# Changing a minibinder against the ECF RNA polymerase sigma factor SigW

Target, SigW: MTGPLRIDPDRDLVLECQGEPDRGFQGAFRQLYDLYKDRVYNVCFRITGNATDAMDASQETFGILHRKVGAFRFESKFSSWVYRIAVNASIDIKRRSGARAVASLDSMRSSAVDGSSSLDIRDEDTEAPAAAASRHELEIDVQRAIDRLSPKMRAIIVLRYLESLSYEEISDSLQISLGTVKSRLSRAHAALDRELTPMLDRHFIN

Starting binder: MITKEEFLKLPLSDYAFVFVAQFNTDDKEIEEFLKNFSKEEAFELLLAMLKAFFKRFSEKNEERLKEILKRFYKVYKKR

Co-folded model of the target and the binder:
């Protein structure tokens, strides 16, 4: 049993999903879905780089959760397990999209002004239009920098910085040692900083 | 005023909020605070600031956050 000093915040809901299959499972799993749907989608989107693949990876994630939540044993946090599934589904989707690598390379070479087809984020604005447009442009450029990393580097960056996981939580989610977490983050930092610099210069210096 | 050591003990999710609360748009204050940060520590703060900027804020907070982020980046870039 993990967490001897801290109870897993998802423990009761997960135990409900593990109870009698003909009572409450559908309602308990619906609550799990509602709790995690946006977080899972965000992780999947940041790793896959587009809405279509993110939706596919998210659906795969919840399909796996639906089938396997009954077997979860709290040897790690439930959230770490959810992120492991989401990361794996996203990486698998990127591997399948490797059959479309020609189109991806063409998009990268031709997308100096395109920008919208490979990064399809839409959020409703509640602020002044000029400020919202500037924020969206920077966010798109930051996602492009993330997309230039390998999928494994993207995953650790996403978990560390977008989901604010500790090194131990990342170790559990990715099934790698703490030493590997530290070394992979160090390499991912250097790679992402290099990709971000020209984009941040355009937004903040020039 | 928070020290580097106290700051780095914060959860990563608090970095941007605490940094924005502690510092004005004075480049020298930011430069002095960041003086002893490693490249990785400064990069973690940069990403935390970008994440906070991408959240939807009211206009009152967004302009202040944008200005502090811009000044932070200028100091960060020169390191």
């Amino acid at each position: 049993m993990t967490g001897p000093l801290r109870i897993d915040p998802d423990r009761d809901l997960v135990l409900e999903c593990q109870g009698e299959p003909d009572r409450g499972f559908q309602g308990a799993f619906r609550q799990l879905y509602d709790l995690y749907k946006d977080r899972v989608y965000n992780v999947c989107f940041r790793i896959t780089g587009n809405a279509t693949d993110a939706m596919d990876a998210s659906q795969e994630t919840f399909g796996i959760l639906h089938r396997k939540v009954g077997a979860f044993r709290f040897e790690s946090k439930f959230s770490s397990w959810v992120y492991r599934i989401a990361v794996n589904a996203s990486i698998d989707i990127k591997r399948r999209s490797g059959a479309r690598a020609v189109a991806s390379l063409d998009s990268m070479r031709s997308s100096a002004v395109d920008g919208s087809s490979s990064l399809d984020i839409r959020d409703e604005d509640t602020e002044a239009p000029a400020a919202a447009a500037s924020r969206h442009e920077l966010e798109i450029d930051v996602q492009r920098a993330i997309d230039r990393l390998s999928p494994k580097m993207r995953a650790i960056i996403v978990l560390r910085y977008l989901e604010s996981l500790s090194y131990e939580e990342i170790s559990d989610s990715l099934q790698i040692s703490l030493g590997t977490v530290k070394s992979r983050l160090s390499r991912a930092h250097a790679a992402l900083d290099r990709e971000l610099t020209p984009m941040l210069d355009r937004h903040f210096i020039n | 005023m928070i020290t580097k050591e106290e700051f780095l003990k914060l959860p990563l999710s608090d970095y941007a909020f605490v940094f924005v609360a502690q510092f004005n748009t004075d480049d020298k204050e930011i430069e002095e605070f960041l003086k002893n940060f490693s490249k990785e520590e400064a990069f973690e703060l940069l990403l935390a600031m970008l994440k906070a900027f991408f959240k939807r804020f009211s206009e009152k907070n967004e302009e202040r956050l944008k200005e502090i982020l811009k000044r932070f980046y200028k100091v960060y870039k020169k390191r």

All structures and binding outcomes here are computed predictions, not measurements.

## 1. L12I

The binder's Leu12, in helix 2, rests against the target's Arg160 and Tyr161. L12I brings no predicted change in binding. Isoleucine keeps both contacts and also reaches the target's Ser164, so either branching pattern seems to fit. The template, meaning the best design so far, remains the starting binder.

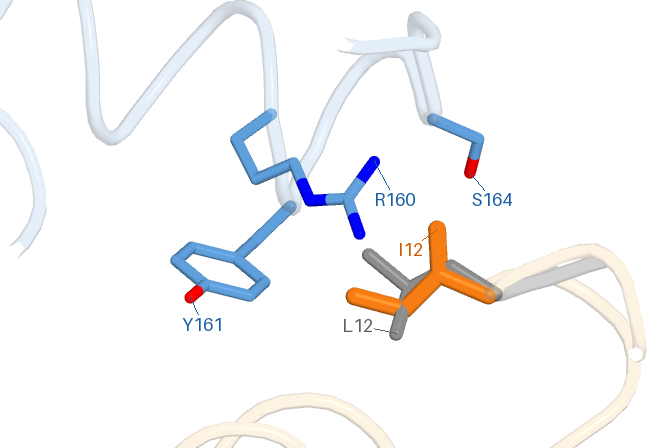
L12I, with the old side chain in gray, the new one in orange and the target's Arg160, Tyr161 and Ser164 in blue. Dashes in these pictures mark polar contacts in a single prediction; the text goes by what most predictions agree on, which may be fewer bonds.

## 2. F53Y/E62I

The binder's Phe53, in helix 4, lies against the target's Arg135 and Leu138. Its Glu62, in helix 5, forms a salt bridge with that arginine but sits near the target's like-charged Glu127. The binding prediction for F53Y/E62I is a gain, and this variant becomes the template.

Tyr53 keeps the ring's contacts, while Ile62 only grazes its two neighbors. Removing the repulsion at position 62 may outweigh losing the salt bridge, although the binder's Glu63 now approaches Glu127 instead. Neither change can be credited alone.

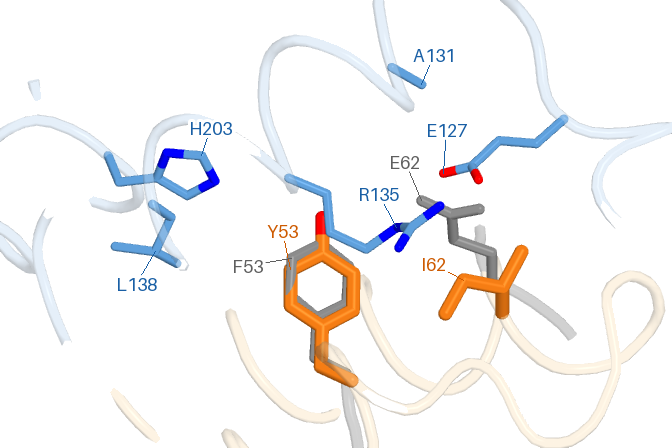
F53Y/E62I with the target's Glu127, Ala131, Arg135, Leu138 and His203.

## 3. L12W/F43L

The binder's Leu12 touches the target's Arg160 and Tyr161, while its Phe43, in helix 4, spans the target's His189, Leu192, Asp193 and Leu196. L12W/F43L is predicted to bind on par with the template, which stays.

Trp12 adds the target's Ser164 to its contacts, and Leu43 retains only His189. Both changes may be tolerated, or one may offset the other.

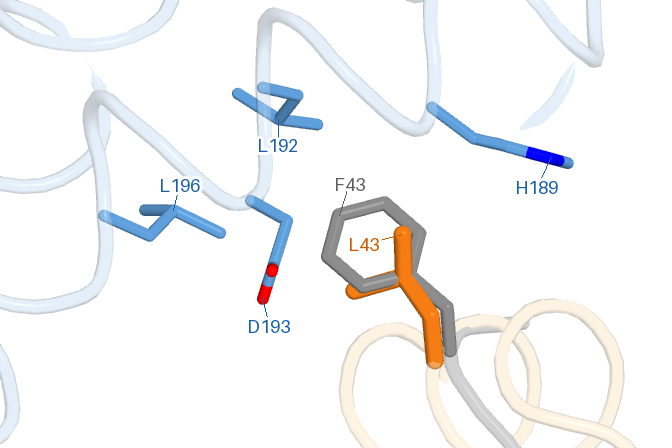
F43L with the target's His189, Leu192, Asp193 and Leu196.

## 4. S13H

Ser13, in the binder's helix 2, just brushes the target's Ser164. Given S13H, the variant is expected to equal the template in binding, and it is not kept. Histidine makes the same marginal contact, which suggests a rim position where a larger polar group finds little to engage.

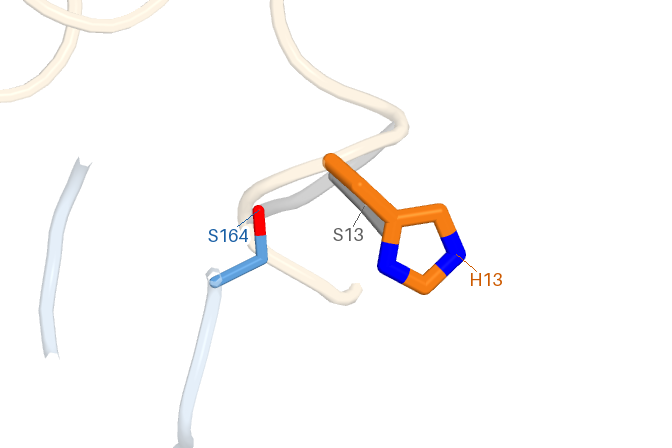
S13H beside the target's Ser164.

## 5. S13L/K70V

The binder's Ser13 skims the target's Ser164, and its Lys70, in helix 5, leans on the target's Phe204. By prediction, S13L/K70V is probably neutral, so the template stands.

Leu13 now makes fuller contact with Ser164, and Val70 still meets Phe204. The lysine presumably touches that ring through its hydrocarbon stem, a role valine can also fill.

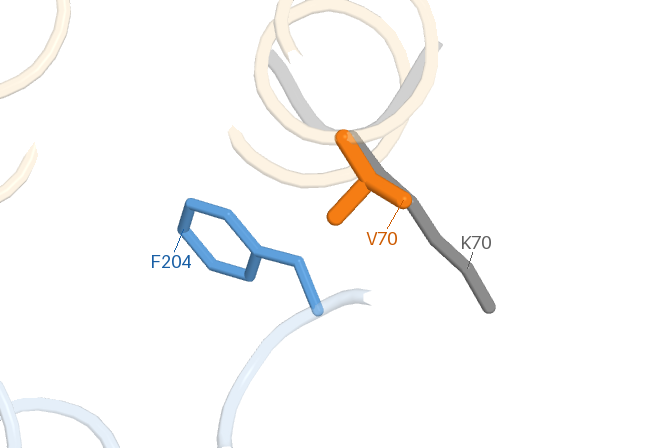
K70V beside the target's Phe204.

## 6. Y53F/L69M

The binder's Tyr53 sits against the target's Arg135 and Leu138, and its Leu69, in helix 5, against the target's Phe204. Think of Y53F/L69M as a predicted downgrade to binding; the template keeps both residues.

The replacements retain the same partners, so their own contacts do not explain the loss. Elsewhere, the binder's Glu44 and Lys74 lose touch with the target's His189 and Ile205, respectively. The missing hydroxyl, the more flexible methionine or both could be responsible.

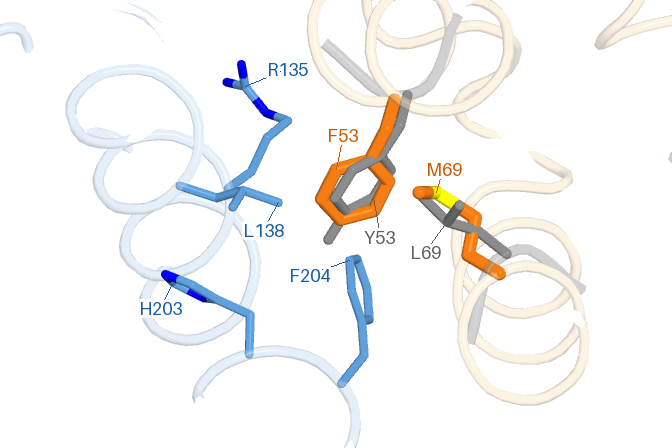
Y53F/L69M with the target's Arg135, Leu138, His203 and Phe204.

## 7. L47I/Y73H

Leu47, in the binder's helix 4, contacts the target's Tyr161 and Leu192. Tyr73, in its helix 5, nestles against the target's Leu200, Phe204 and Ile205 and hydrogen-bonds to Asp201. L47I/Y73H gives a worse predicted binder and is dropped.

Ile47 no longer reaches Leu192. His73 keeps Leu200 and the hydrogen bond and touches the target's Thr197, but gives up Phe204 and Ile205. The binder's Leu50 also parts from Leu200. Thinner hydrophobic packing is the likely cost, though each change's share is unknown.

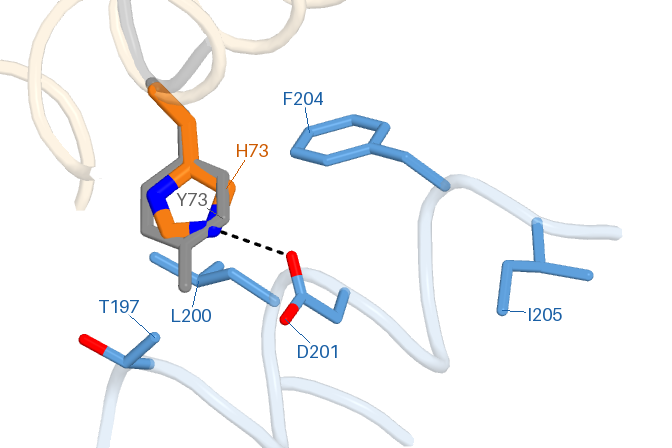
Y73H with the target's Thr197, Leu200, Asp201, Phe204 and Ile205.

## 8. L50S

The binder's Leu50, in helix 4, presses against the target's Leu200. The computed call for L50S is a large loss of binding, and the template is unchanged.

The variant cannot be placed on the target with confidence, so there are no new contacts to read. A small, polar serine probably leaves a gap in the hydrophobic interface, and it may also destabilize the binder's helix.

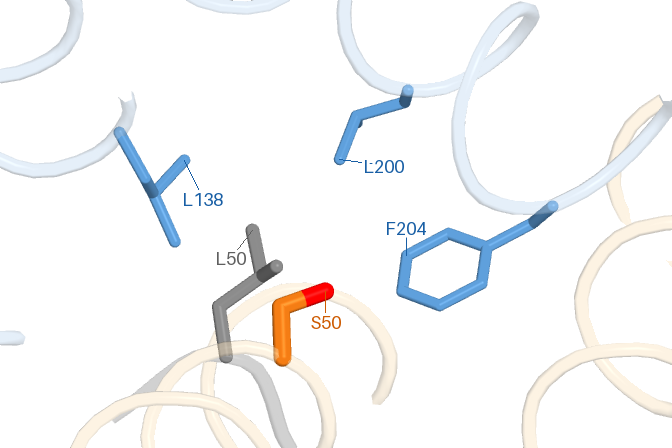
L50S with the target's Leu138, Leu200 and Phe204.

## 9. E40Q

Glu40, in the binder's helix 4, touches and hydrogen-bonds to the target's Ser186 and His189. E40Q is modelled as binding about as tightly as the template and is not adopted.

Gln40 stays against both residues without the hydrogen bonds, while the binder's Tyr53 gains one to the target's His203. The charge at position 40 therefore appears dispensable, unless that new bond compensates.

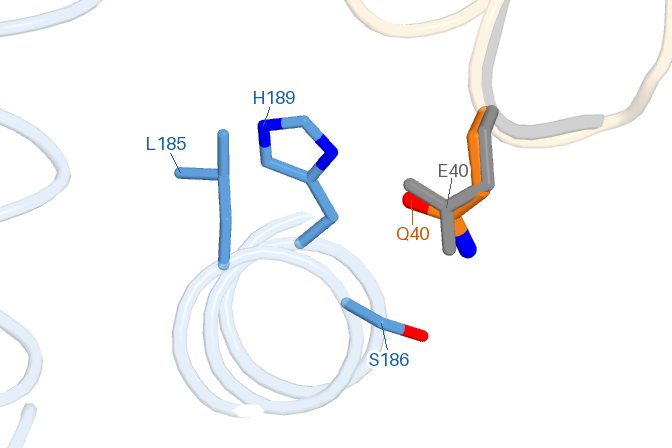
E40Q with the target's Leu185, Ser186 and His189.

## 10. K51F

The binder's Lys51, in helix 4, hydrogen-bonds to the backbone of the target's Tyr161 and Leu162 and lies along the latter. Given K51F, the variant is expected to surpass the template in binding, and it takes over that role.

Phe51 rests on both residues, and the binder's Lys55, one helical turn away, picks up the backbone hydrogen bond to Leu162. The gain belongs to this single change, plausibly because the ring covers a hydrophobic patch while a neighbor supplies the polar contact.

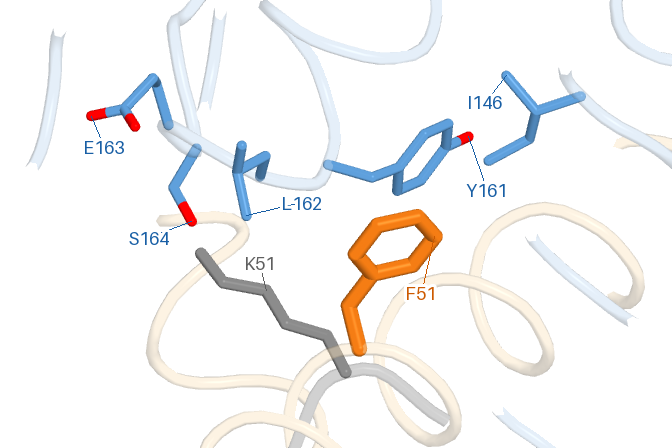
K51F with the target's Ile146, Tyr161, Leu162, Glu163 and Ser164.

## 11. F54L

Phe54, in the binder's helix 4, covers the target's Leu138, Glu139 and Val142. The prediction marks F54L as probably a neutral change, so phenylalanine stays.

Leu54 holds the same partners and adds a backbone hydrogen bond to the target's Arg135. The binder's Leu50 now reaches Leu138, and its Phe51 reaches the target's Val142 and Ile146. These neighbors seem to make up for the smaller side chain.

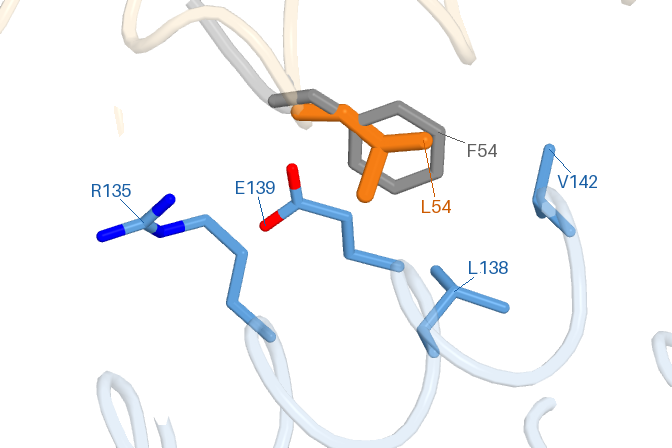
F54L with the target's Arg135, Leu138, Glu139 and Val142.

## 12. F43I

The binder's Phe43 lies across the target's His189, Leu192, Asp193 and Leu196. Think of F43I as neutral for predicted binding; it is not carried forward.

Ile43 keeps His189 and Asp193 but misses both leucines, while the binder's Leu46 regains a contact with the target's Leu200 that K51F had removed. As in variant 3, the ring's full reach appears unnecessary.

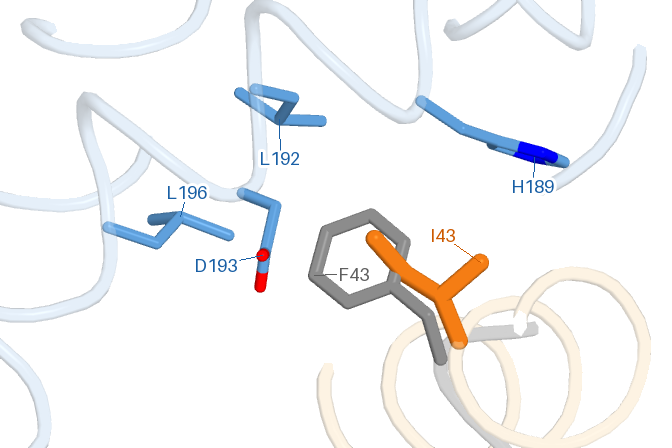
F43I with the target's His189, Leu192, Asp193 and Leu196.

## 13. L12I/S58D

The binder's Leu12 meets the target's Arg160 and Tyr161, whereas its Ser58, in a loop, has no lasting contact with the target. L12I/S58D yields no change in predicted binding, and the template holds.

Ile12 again adds the target's Ser164, and Asp58 finds no stable partner. The new charge probably lies too far from the interface to matter.

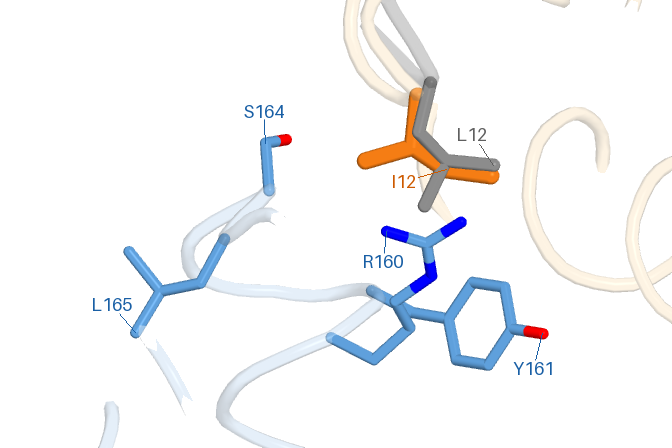
L12I with the target's Arg160, Tyr161, Ser164 and Leu165.

## 14. E44L/F51L

Glu44, in the binder's helix 4, forms a salt bridge with the target's Arg160 and both touches and hydrogen-bonds to Tyr161. The binder's Phe51 covers the target's Tyr161 and Leu162. The binding prediction for E44L/F51L is a large loss, and the variant is discarded.

Leu44 still touches Tyr161 but can make neither polar interaction, and Leu51 keeps only Leu162. The binder's Leu12 also comes away from Arg160 and Tyr161. The hold on this whole patch seems to loosen, although the two changes cannot be separated.

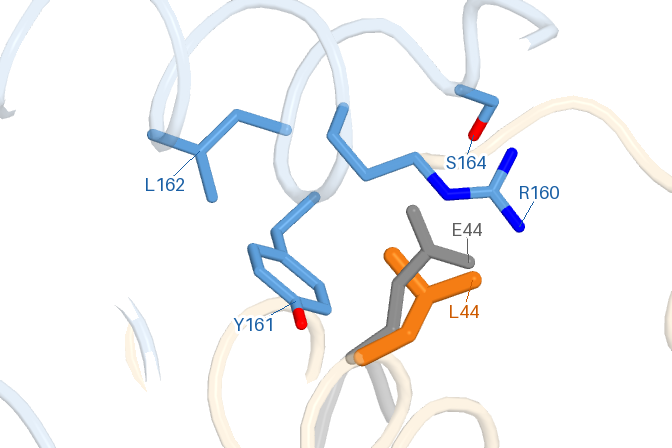
E44L, with the old binder laid onto the new pose, beside the target's Arg160, Tyr161, Leu162 and Ser164.

## 15. L12D/F54R

The binder's Leu12 contacts the target's Arg160 and Tyr161, and its Phe54 the target's Leu138, Glu139 and Val142. L12D/F54R is predicted to bind far more loosely than the template, which is retained.

Asp12 forms a salt bridge with Arg160, and Arg54 forms one with Glu139. However, they lose Tyr161, Leu138 and Val142, and Arg54 comes close to the target's like-charged Arg46. The binder shifts, and its Glu40 leaves the target's Ser186 and His189. The new ion pairs apparently cannot repay the lost hydrophobic packing.

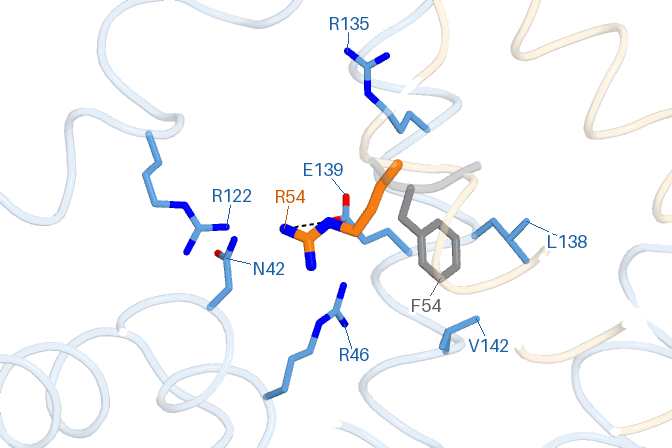
F54R with target residues including Arg46, Arg135, Leu138, Glu139 and Val142.

## 16. E40I/Y53K

The binder's Glu40 hydrogen-bonds to the target's Ser186 and His189, and its Tyr53 rests on the target's Arg135 and Leu138. Given E40I/Y53K, the variant is expected to fall short of the template in binding and is set aside.

Ile40 scarcely reaches His189, and Lys53 leaves both partners, only brushing the target's Leu162. The binder's Phe51 and Phe54 lose Leu162 and Leu138, respectively. A positive charge may be unwelcome near Arg135, but the change at position 40 could contribute too.

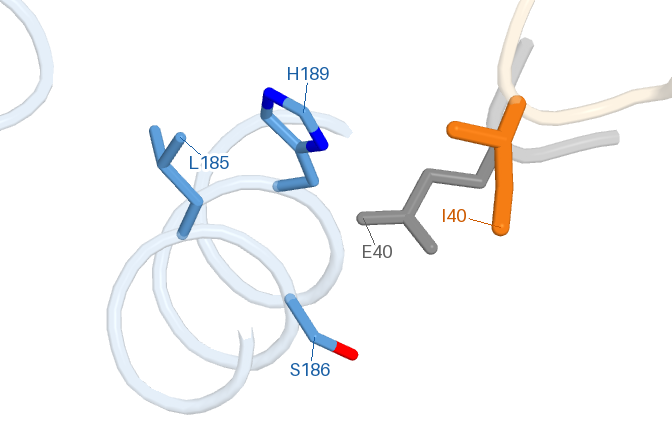
E40I with the target's Leu185, Ser186 and His189.

## The resulting design

The best design carries K51F/F53Y/E62I. It is predicted to bind better than the starting binder, with a confidently modelled interface.

Final binder: MITKEEFLKLPLSDYAFVFVAQFNTDDKEIEEFLKNFSKEEAFELLLAMLFAYFKRFSEKNIERLKEILKRFYKVYKKR

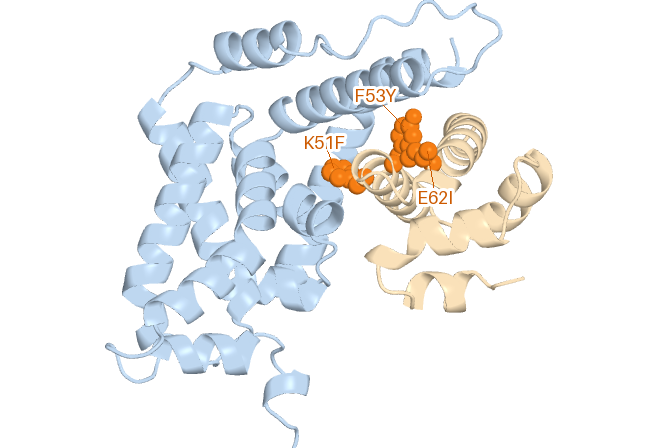
The final complex, with the target in pale blue, the binder in pale orange and the side chains changed by K51F/F53Y/E62I as orange spheres.

## What SigW wants from a binder

The predictions favor a hydrophobic face on the binder's helix 4. The clearest evidence supports leucine at 50, against the target's Leu200, and phenylalanine at 51, over its Tyr161 and Leu162. Binder position 54 accepts phenylalanine or leucine against the target's Leu138 and Val142.

Paired changes suggest, less firmly, keeping the binder's Glu44 opposite the target's Arg160, its Leu47 against the target's Leu192, and its Tyr73 against the target's Asp201 and Phe204. They also favor Tyr53 together with Ile62 on the binder. Binder positions 12 and 43 tolerate other hydrophobic side chains, 40 accepts glutamine, and 13, 58 and 70 appear permissive.

The predictions argue against a small polar residue at binder position 50 and, more tentatively, against positive charges at 53 and 54. They favor preserving hydrophobic coverage over trading it for new salt bridges.